# Editing a nanobody against YheE

The target is YheE, from Bacillaceae: MITHFQQKEIDRSIPDGKWSISFFHNKKRCTGYYHKNGDITWVNAPEDHEEDIKAIVHDLMLYHVYEDHDPNH

The starting nanobody, numbered sequentially along its chain, is: QVQLVESGGGLVQAGGSLRLSCAASGRTSSIRSMGWFRQAQGKEREFVATILSYTGITYYTNSVKGRFTISRDDATNTVYLQMNSLKPEDTAIYYCAADTSFVLTPPSDESKYDYWGQGTQVTVSS

Structure prediction before any mutation:
């Protein structure tokens, strides 16, 4: 499980989009870059459960990137 | 690798309700999201609703908000679309769709979804 997920778009001029990401897993801060194609470049990688963490991070990225433009359900 | 089978379509009077089901089989652990699209005769297929597999976050097109509810049963890999307060303009073939990629594509974009069901007809009479 992850907590305190944060994301920020880094460079608006890059055609493929790139976001910095930060969160906690097992009380350790994890950081990296999420790419539009779904790749993650880790700076501080999670110690375990990377596949499950990537799935959660992907869902959270969709929520922040797309739902913010249309918040009504 | 993933097969989707819709059920629950039919004929209903305006104001009525239907529940659609979509059962997924095959490599279901690879499914990132599942959703519903619909196509009325003579029109382009349009987004209805989607649910994300891990978080359960949902997205709806504006015309169905408050009337339709998407939900998922993880034990059976089945997604449901509860359709209430149906209108004649909801008449369409409803397709189940599944996404298996990590690419950041809008949930409403058809190109996000790799696998599609055969469709089930919903007809709402006035």
């Amino acid at each position: 499980m992850i907590t305190h997920f944060q994301q920020k778009e880094i460079d608006r001029s890059i055609p493929d989009g790139k976001w910095s990401i930060s969160f906690f897993h097992n009380k350790k801060r994890c950081t990296g870059y999420y790419h539009k194609n779904g790749d993650i470049t880790w700076v501080n990688a999670p110690e375990d459960h990377e596949e499950d963490i990537k799935a959660i991070v992907h869902d959270l990225m969709l929520y922040h990137v797309y739902e913010d433009h249309d918040p009504n359900h | 690798q993933v097969q989707l089978v819709e059920s629950g379509g039919g004929l209903v009077q305006a104001g009525g309700s239907l529940r659609l089901s979509c059962a997924a089989s095959g490599r279901t652990s690879s499914i990132r999201s599942m959703g519903w699209f619909r196509q009325a005769q003579g029109k382009e297929r349009e987004f209805v609703a989607t649910i994300l597999s891990y978080t359960g976050i949902t997205y709806y097109t504006n015309s169905v908000k408050g009337r339709f509810t998407i939900s998922r049963d993880d034990a059976t890999n089945t997604v449901y679309l509860q359709m209430n307060s149906l209108k004649p303009e909801d008449t369409a073939i409803y397709y189940c769709a599944a996404d298996t990629s990590f690419v950041l594509t809008p949930p409403s974009d058809e190109s996000k979804y790799d696998y599609w069901g055969q469709g089930t007809q919903v007809t709402v009479s006035s």

All structures and changes in binding here are predictions, not measurements.

1. L104→N, compared with the running best (the starting nanobody), is predicted to reduce affinity greatly. This CDR3 leucine packs against target W19, Y34, K36, M61 and L62, while its backbone hydrogen-bonds to K36 and Y66. Asparagine yields no reliable pose, probably because a polar amide suits this largely hydrophobic patch poorly.

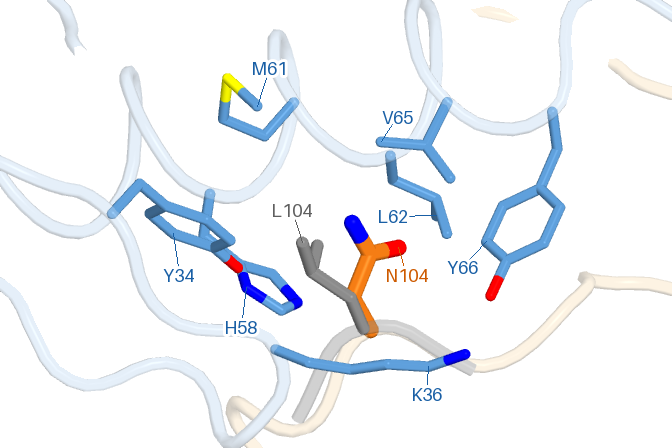
L104→N near Y34, K36, M61, L62 and Y66, with the old side chain gray, the new one orange and target residues blue. Each close-up shows one of several predicted models, with close polar atoms joined by dashes; the text follows the consensus of the predictions, so the two can differ.

2. L104→A is a large predicted loss for binding. Again the model cannot place the nanobody with confidence. Alanine is nonpolar but too short to reach what leucine touches, suggesting that size matters too.

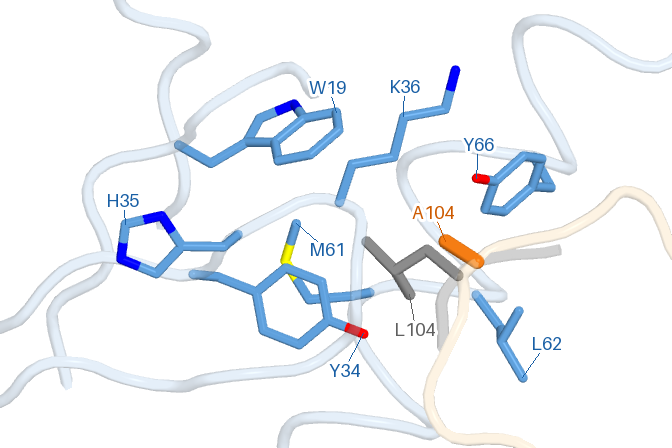
L104→A beside target W19, Y34, M61 and L62.

3. If L104→K is made, binding is likely to be much poorer. No dependable pose emerges. Lysine has the length, but would presumably bring a charge into the hydrophobic patch. The running best keeps leucine.

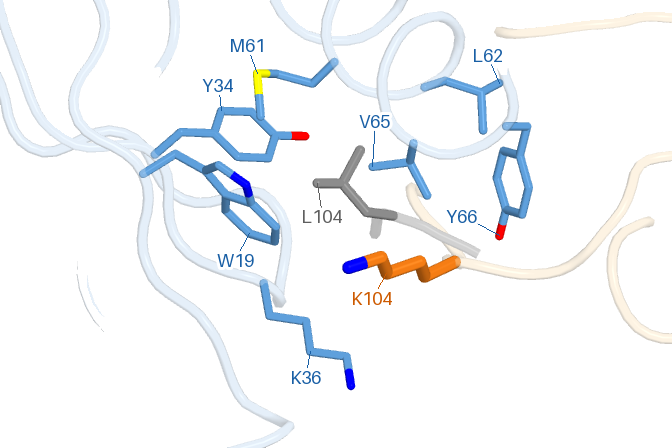
L104→K beside target W19, Y34, K36 and M61.

4. With F102→N and P106→R together in CDR3, predicted engagement of the target persists about unchanged. F102 packs against target G38, K54, A55 and H58, with backbone hydrogen bonds to Y34 and H58; asparagine only grazes this area. Arginine keeps proline's contact with target Y66, and binder P107 gains one with L62. The pair is not kept.

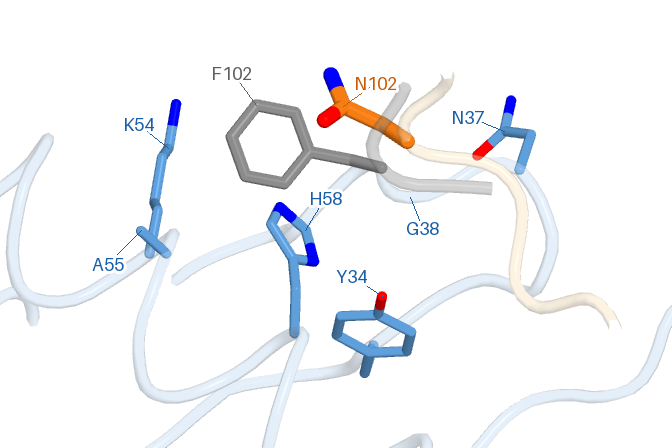
F102→N among target Y34, G38, K54, A55 and H58.

5. Given P106→R alone, predicted binding rises, and this becomes the running best. Both residues lie against target Y66, so the contacts do not explain the gain, though arginine can pair favorably with an aromatic ring. By comparison, F102→N seems to cancel this benefit in candidate 4.

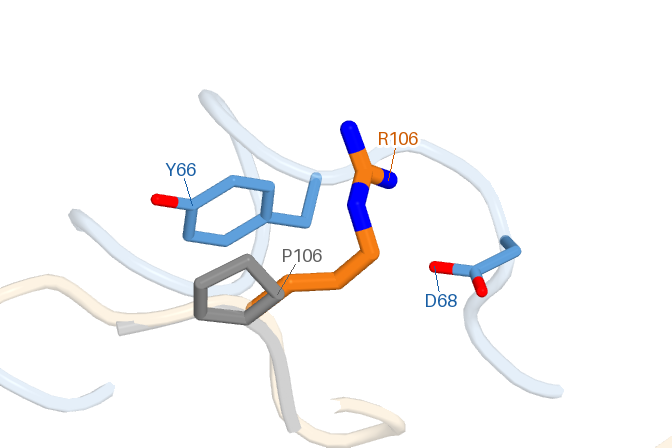
P106→R beside target Y66 and D68.

6. L52→A, compared with the running best, is predicted to reduce affinity. This CDR2 leucine touches D59 and L62 on the target's helix, whereas alanine reaches only D59. Binder T55 gains contact with target I56, but binder Y59 loses its hydrogen bond to the L62 backbone and its packing with D68. In this background, those losses may outweigh the gain.

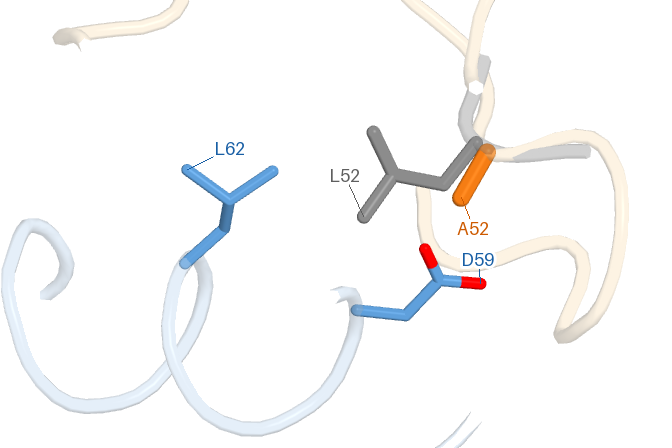
L52→A facing target D59 and L62.

7. T105→I is a predicted gain for binding and is carried forward. Both side chains at this CDR3 position only brush target L62 and Y66, so the contacts give no clear reason. Isoleucine keeps threonine's branching without its hydroxyl, which may suit these hydrophobic neighbors.

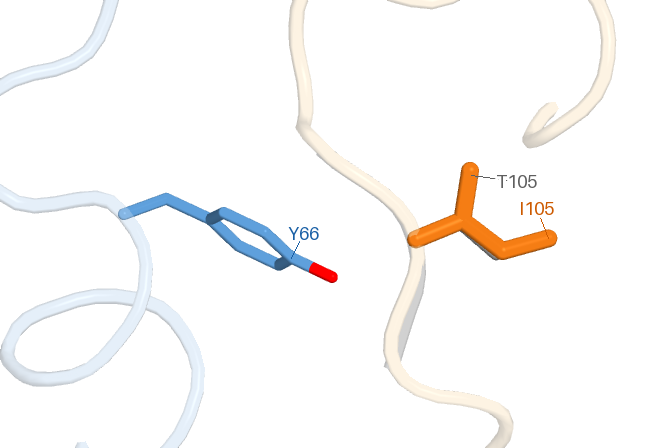
T105→I near target Y66.

8. If S33→N and V103→A are made, binding is likely to be better. In CDR1, serine has no lasting target contact, while asparagine hydrogen-bonds to target D59. In CDR3, alanine retains valine's packing against target N37 and adds a backbone hydrogen bond to H58. Either edit could be responsible, and both join the running best.

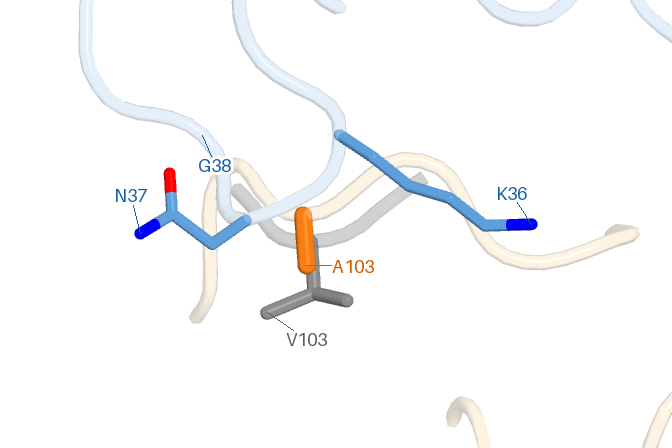
V103→A beside target K36, N37 and G38.

9. With Y54→R, modelled engagement of the target stays about the same. Like tyrosine, arginine at this CDR2 position rests on target A55 and I56 and makes a backbone hydrogen bond to D59. Its long stem can apparently stand in for the ring. Tyrosine stays.

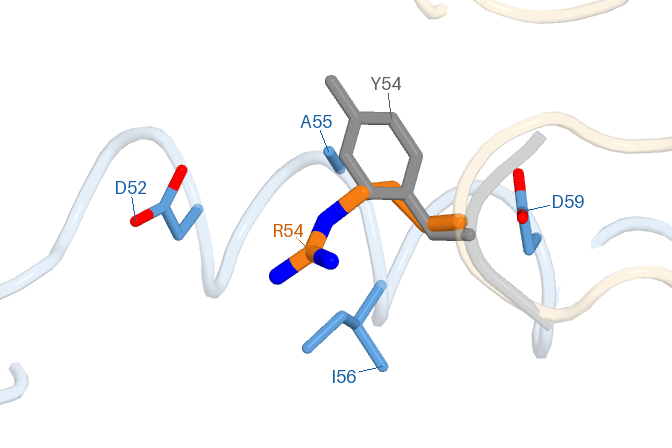
Y54→R near target D52, A55, I56 and D59.

10. Given A103→H, predicted binding drops. Histidine keeps alanine's contacts with target N37 and H58 and adds a hydrogen bond to the N37 backbone, while binder K112 gains packing with L62. These additions do not explain the decline; perhaps the ring is awkward to fit against the target's loop. Alanine stays.

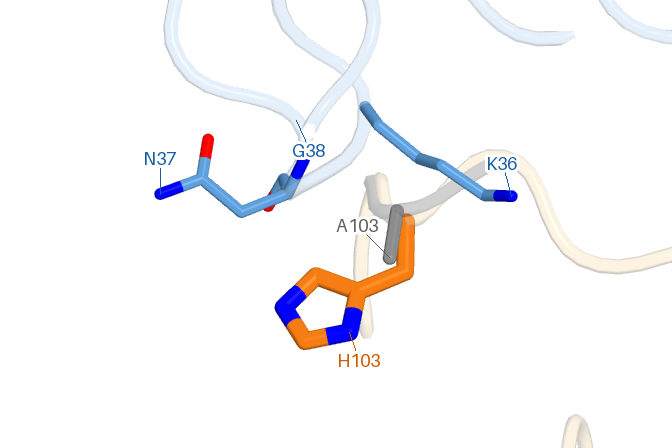
A103→H beside target K36, N37 and G38.

11. F102→D, compared with the running best, is predicted to reduce affinity. Aspartate retains the backbone hydrogen bond to target Y34 and contact with G38, but loses K54, A55 and H58. New contacts from binder R32 to A55 and S53 to D59 do not compensate. As with asparagine, a small polar group seems unable to replace the ring's broad surface.

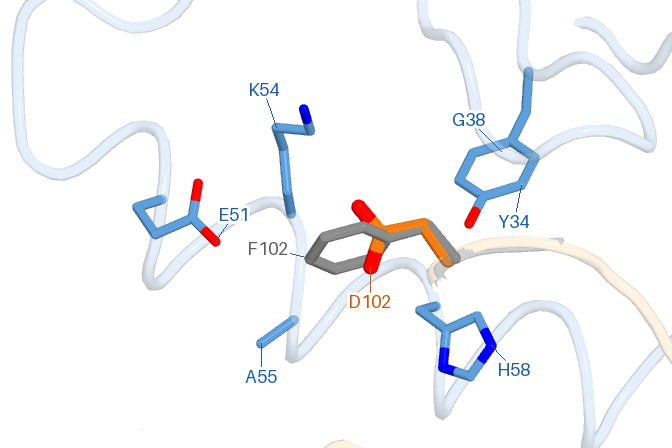
F102→D among target Y34, G38, K54, A55 and H58.

12. L52→F with I105→L is a large predicted loss for binding. Phenylalanine still packs against target D59 and L62, and L105 remains peripheral. Binder A103 loses its backbone hydrogen bond to target H58, while binder R106 and K112 gain bonds to Y66 and H58, respectively. Crowding at 52 or altered branching at 105 could be responsible, but this candidate cannot separate them.

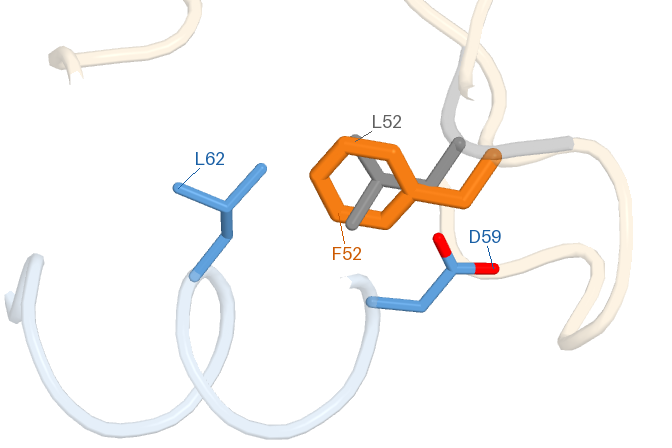
L52→F facing target D59 and L62.

13. If K112→L is made, binding is likely to be much poorer. This CDR3 lysine only skims target H58 and L62, and leucine makes no persistent contact. So small a change in contacts cannot explain the drop; lysine may contribute through its charge or by supporting the loop's shape.

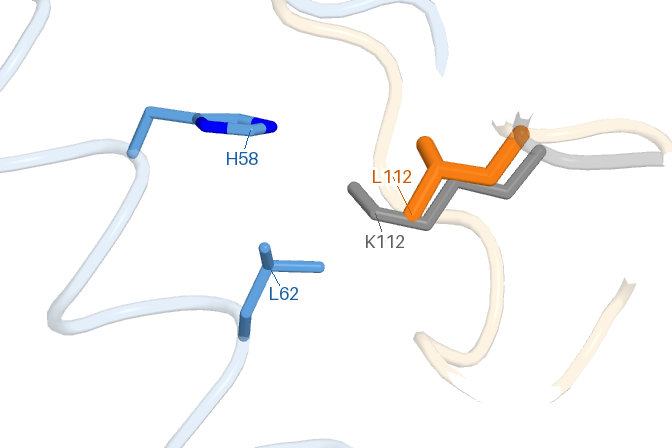
K112→L near target H58 and L62.

14. With L52→A, now on a running best that has gained N33, A103 and I105, predicted engagement intensifies, and the edit is kept. Contact with target L62 is again lost, as are binder Y54's backbone bond to D59 and F102's packing with A55. This time, however, binder R32 packs against A55 and hydrogen-bonds to its backbone and to H58. The smaller residue may let CDR1 settle closer. The contrast with candidate 6 shows how an edit can depend on its background.

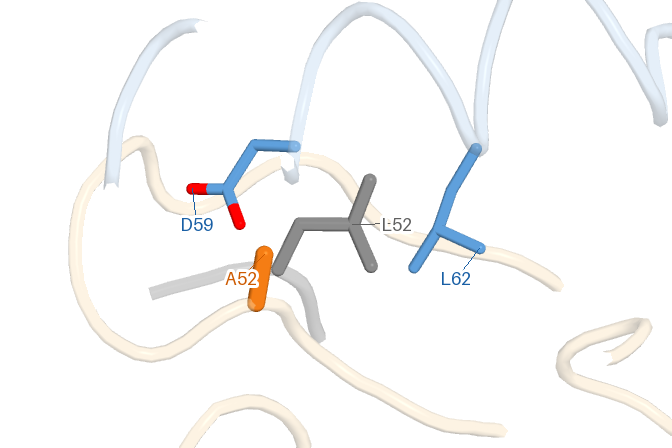
L52→A in the updated nanobody, facing target D59 and L62.

15. Given P107→V, predicted binding drops sharply. This CDR3 proline packs against target L62 and Y66; valine trades Y66 for Y63 and E67, with a backbone hydrogen bond to E67. Binder N33 and T50 gain bonds to Y63, but binder R32 loses H58 and Y59 loses its bond to the Y63 backbone. The interface appears to shift, unfavorably in this setting.

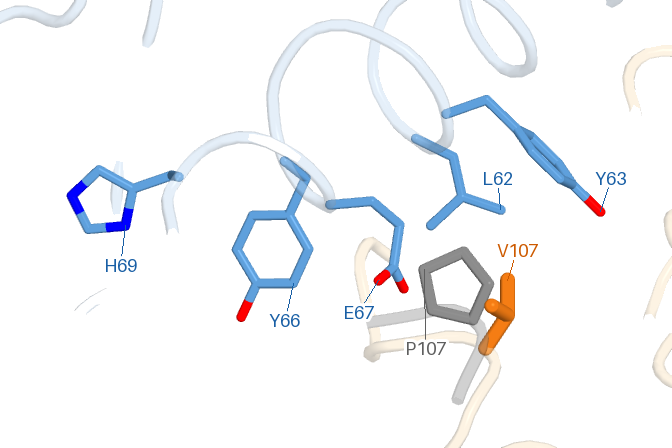
P107→V among target L62, Y63, Y66 and E67.

16. I57→P with P107→V, compared with the running best, is predicted roughly to preserve affinity. In CDR2, proline keeps isoleucine's contact with target Y63 but loses D59. Valine makes the same contacts as in candidate 15, and binder R32 loses H58 and its bond to A55. I57→P thus appears to offset the valine's cost, though the contacts do not show how. Neither edit is kept.

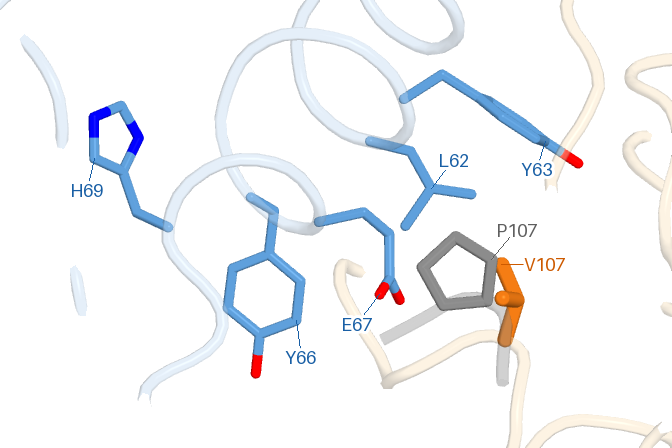
P107→V, made alongside I57→P, among target L62, Y63, Y66 and E67.

The overall best is candidate 14, which carries S33→N, L52→A, V103→A, T105→I and P106→R and is predicted to bind far better than the start. Its sequence is: QVQLVESGGGLVQAGGSLRLSCAASGRTSSIRNMGWFRQAQGKEREFVATIASYTGITYYTNSVKGRFTISRDDATNTVYLQMNSLKPEDTAIYYCAADTSFALIRPSDESKYDYWGQGTQVTVSS

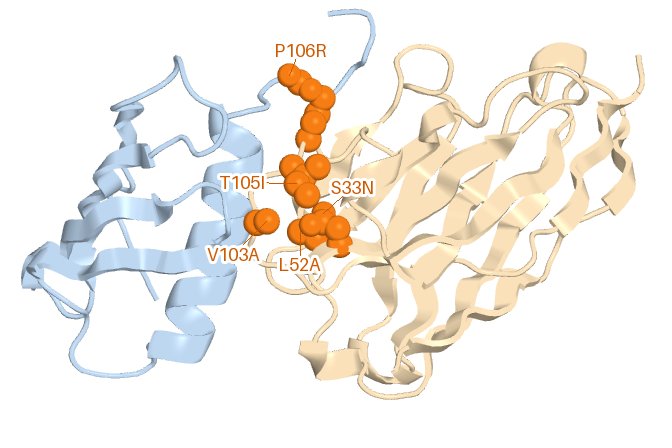
The final complex, with the target pale blue, the binder pale orange and side chains that differ from the start as orange spheres.

Against YheE, the predictions favor a CDR3 anchored by leucine at 104, which packs against target W19, Y34, M61 and L62. They favor phenylalanine at 102 against target G38, K54 and H58, a small residue at 103 beside N37, isoleucine at 105, and arginine and proline at 106 and 107 against Y66.

Along the target's helix, the favored design meets D59 with a salt bridge from binder R32 and hydrogen bonds from T55, while binder I57 and Y59 pack against Y63. Position 54 accepts tyrosine or arginine. Alanine at 52 is favored only in the background containing N33, A103 and I105.

The predictions argue against short, polar or charged replacements at 104, small polar residues at 102, histidine at 103, leucine at 112, phenylalanine at 52 paired with leucine at 105, and valine at 107 without proline at 57.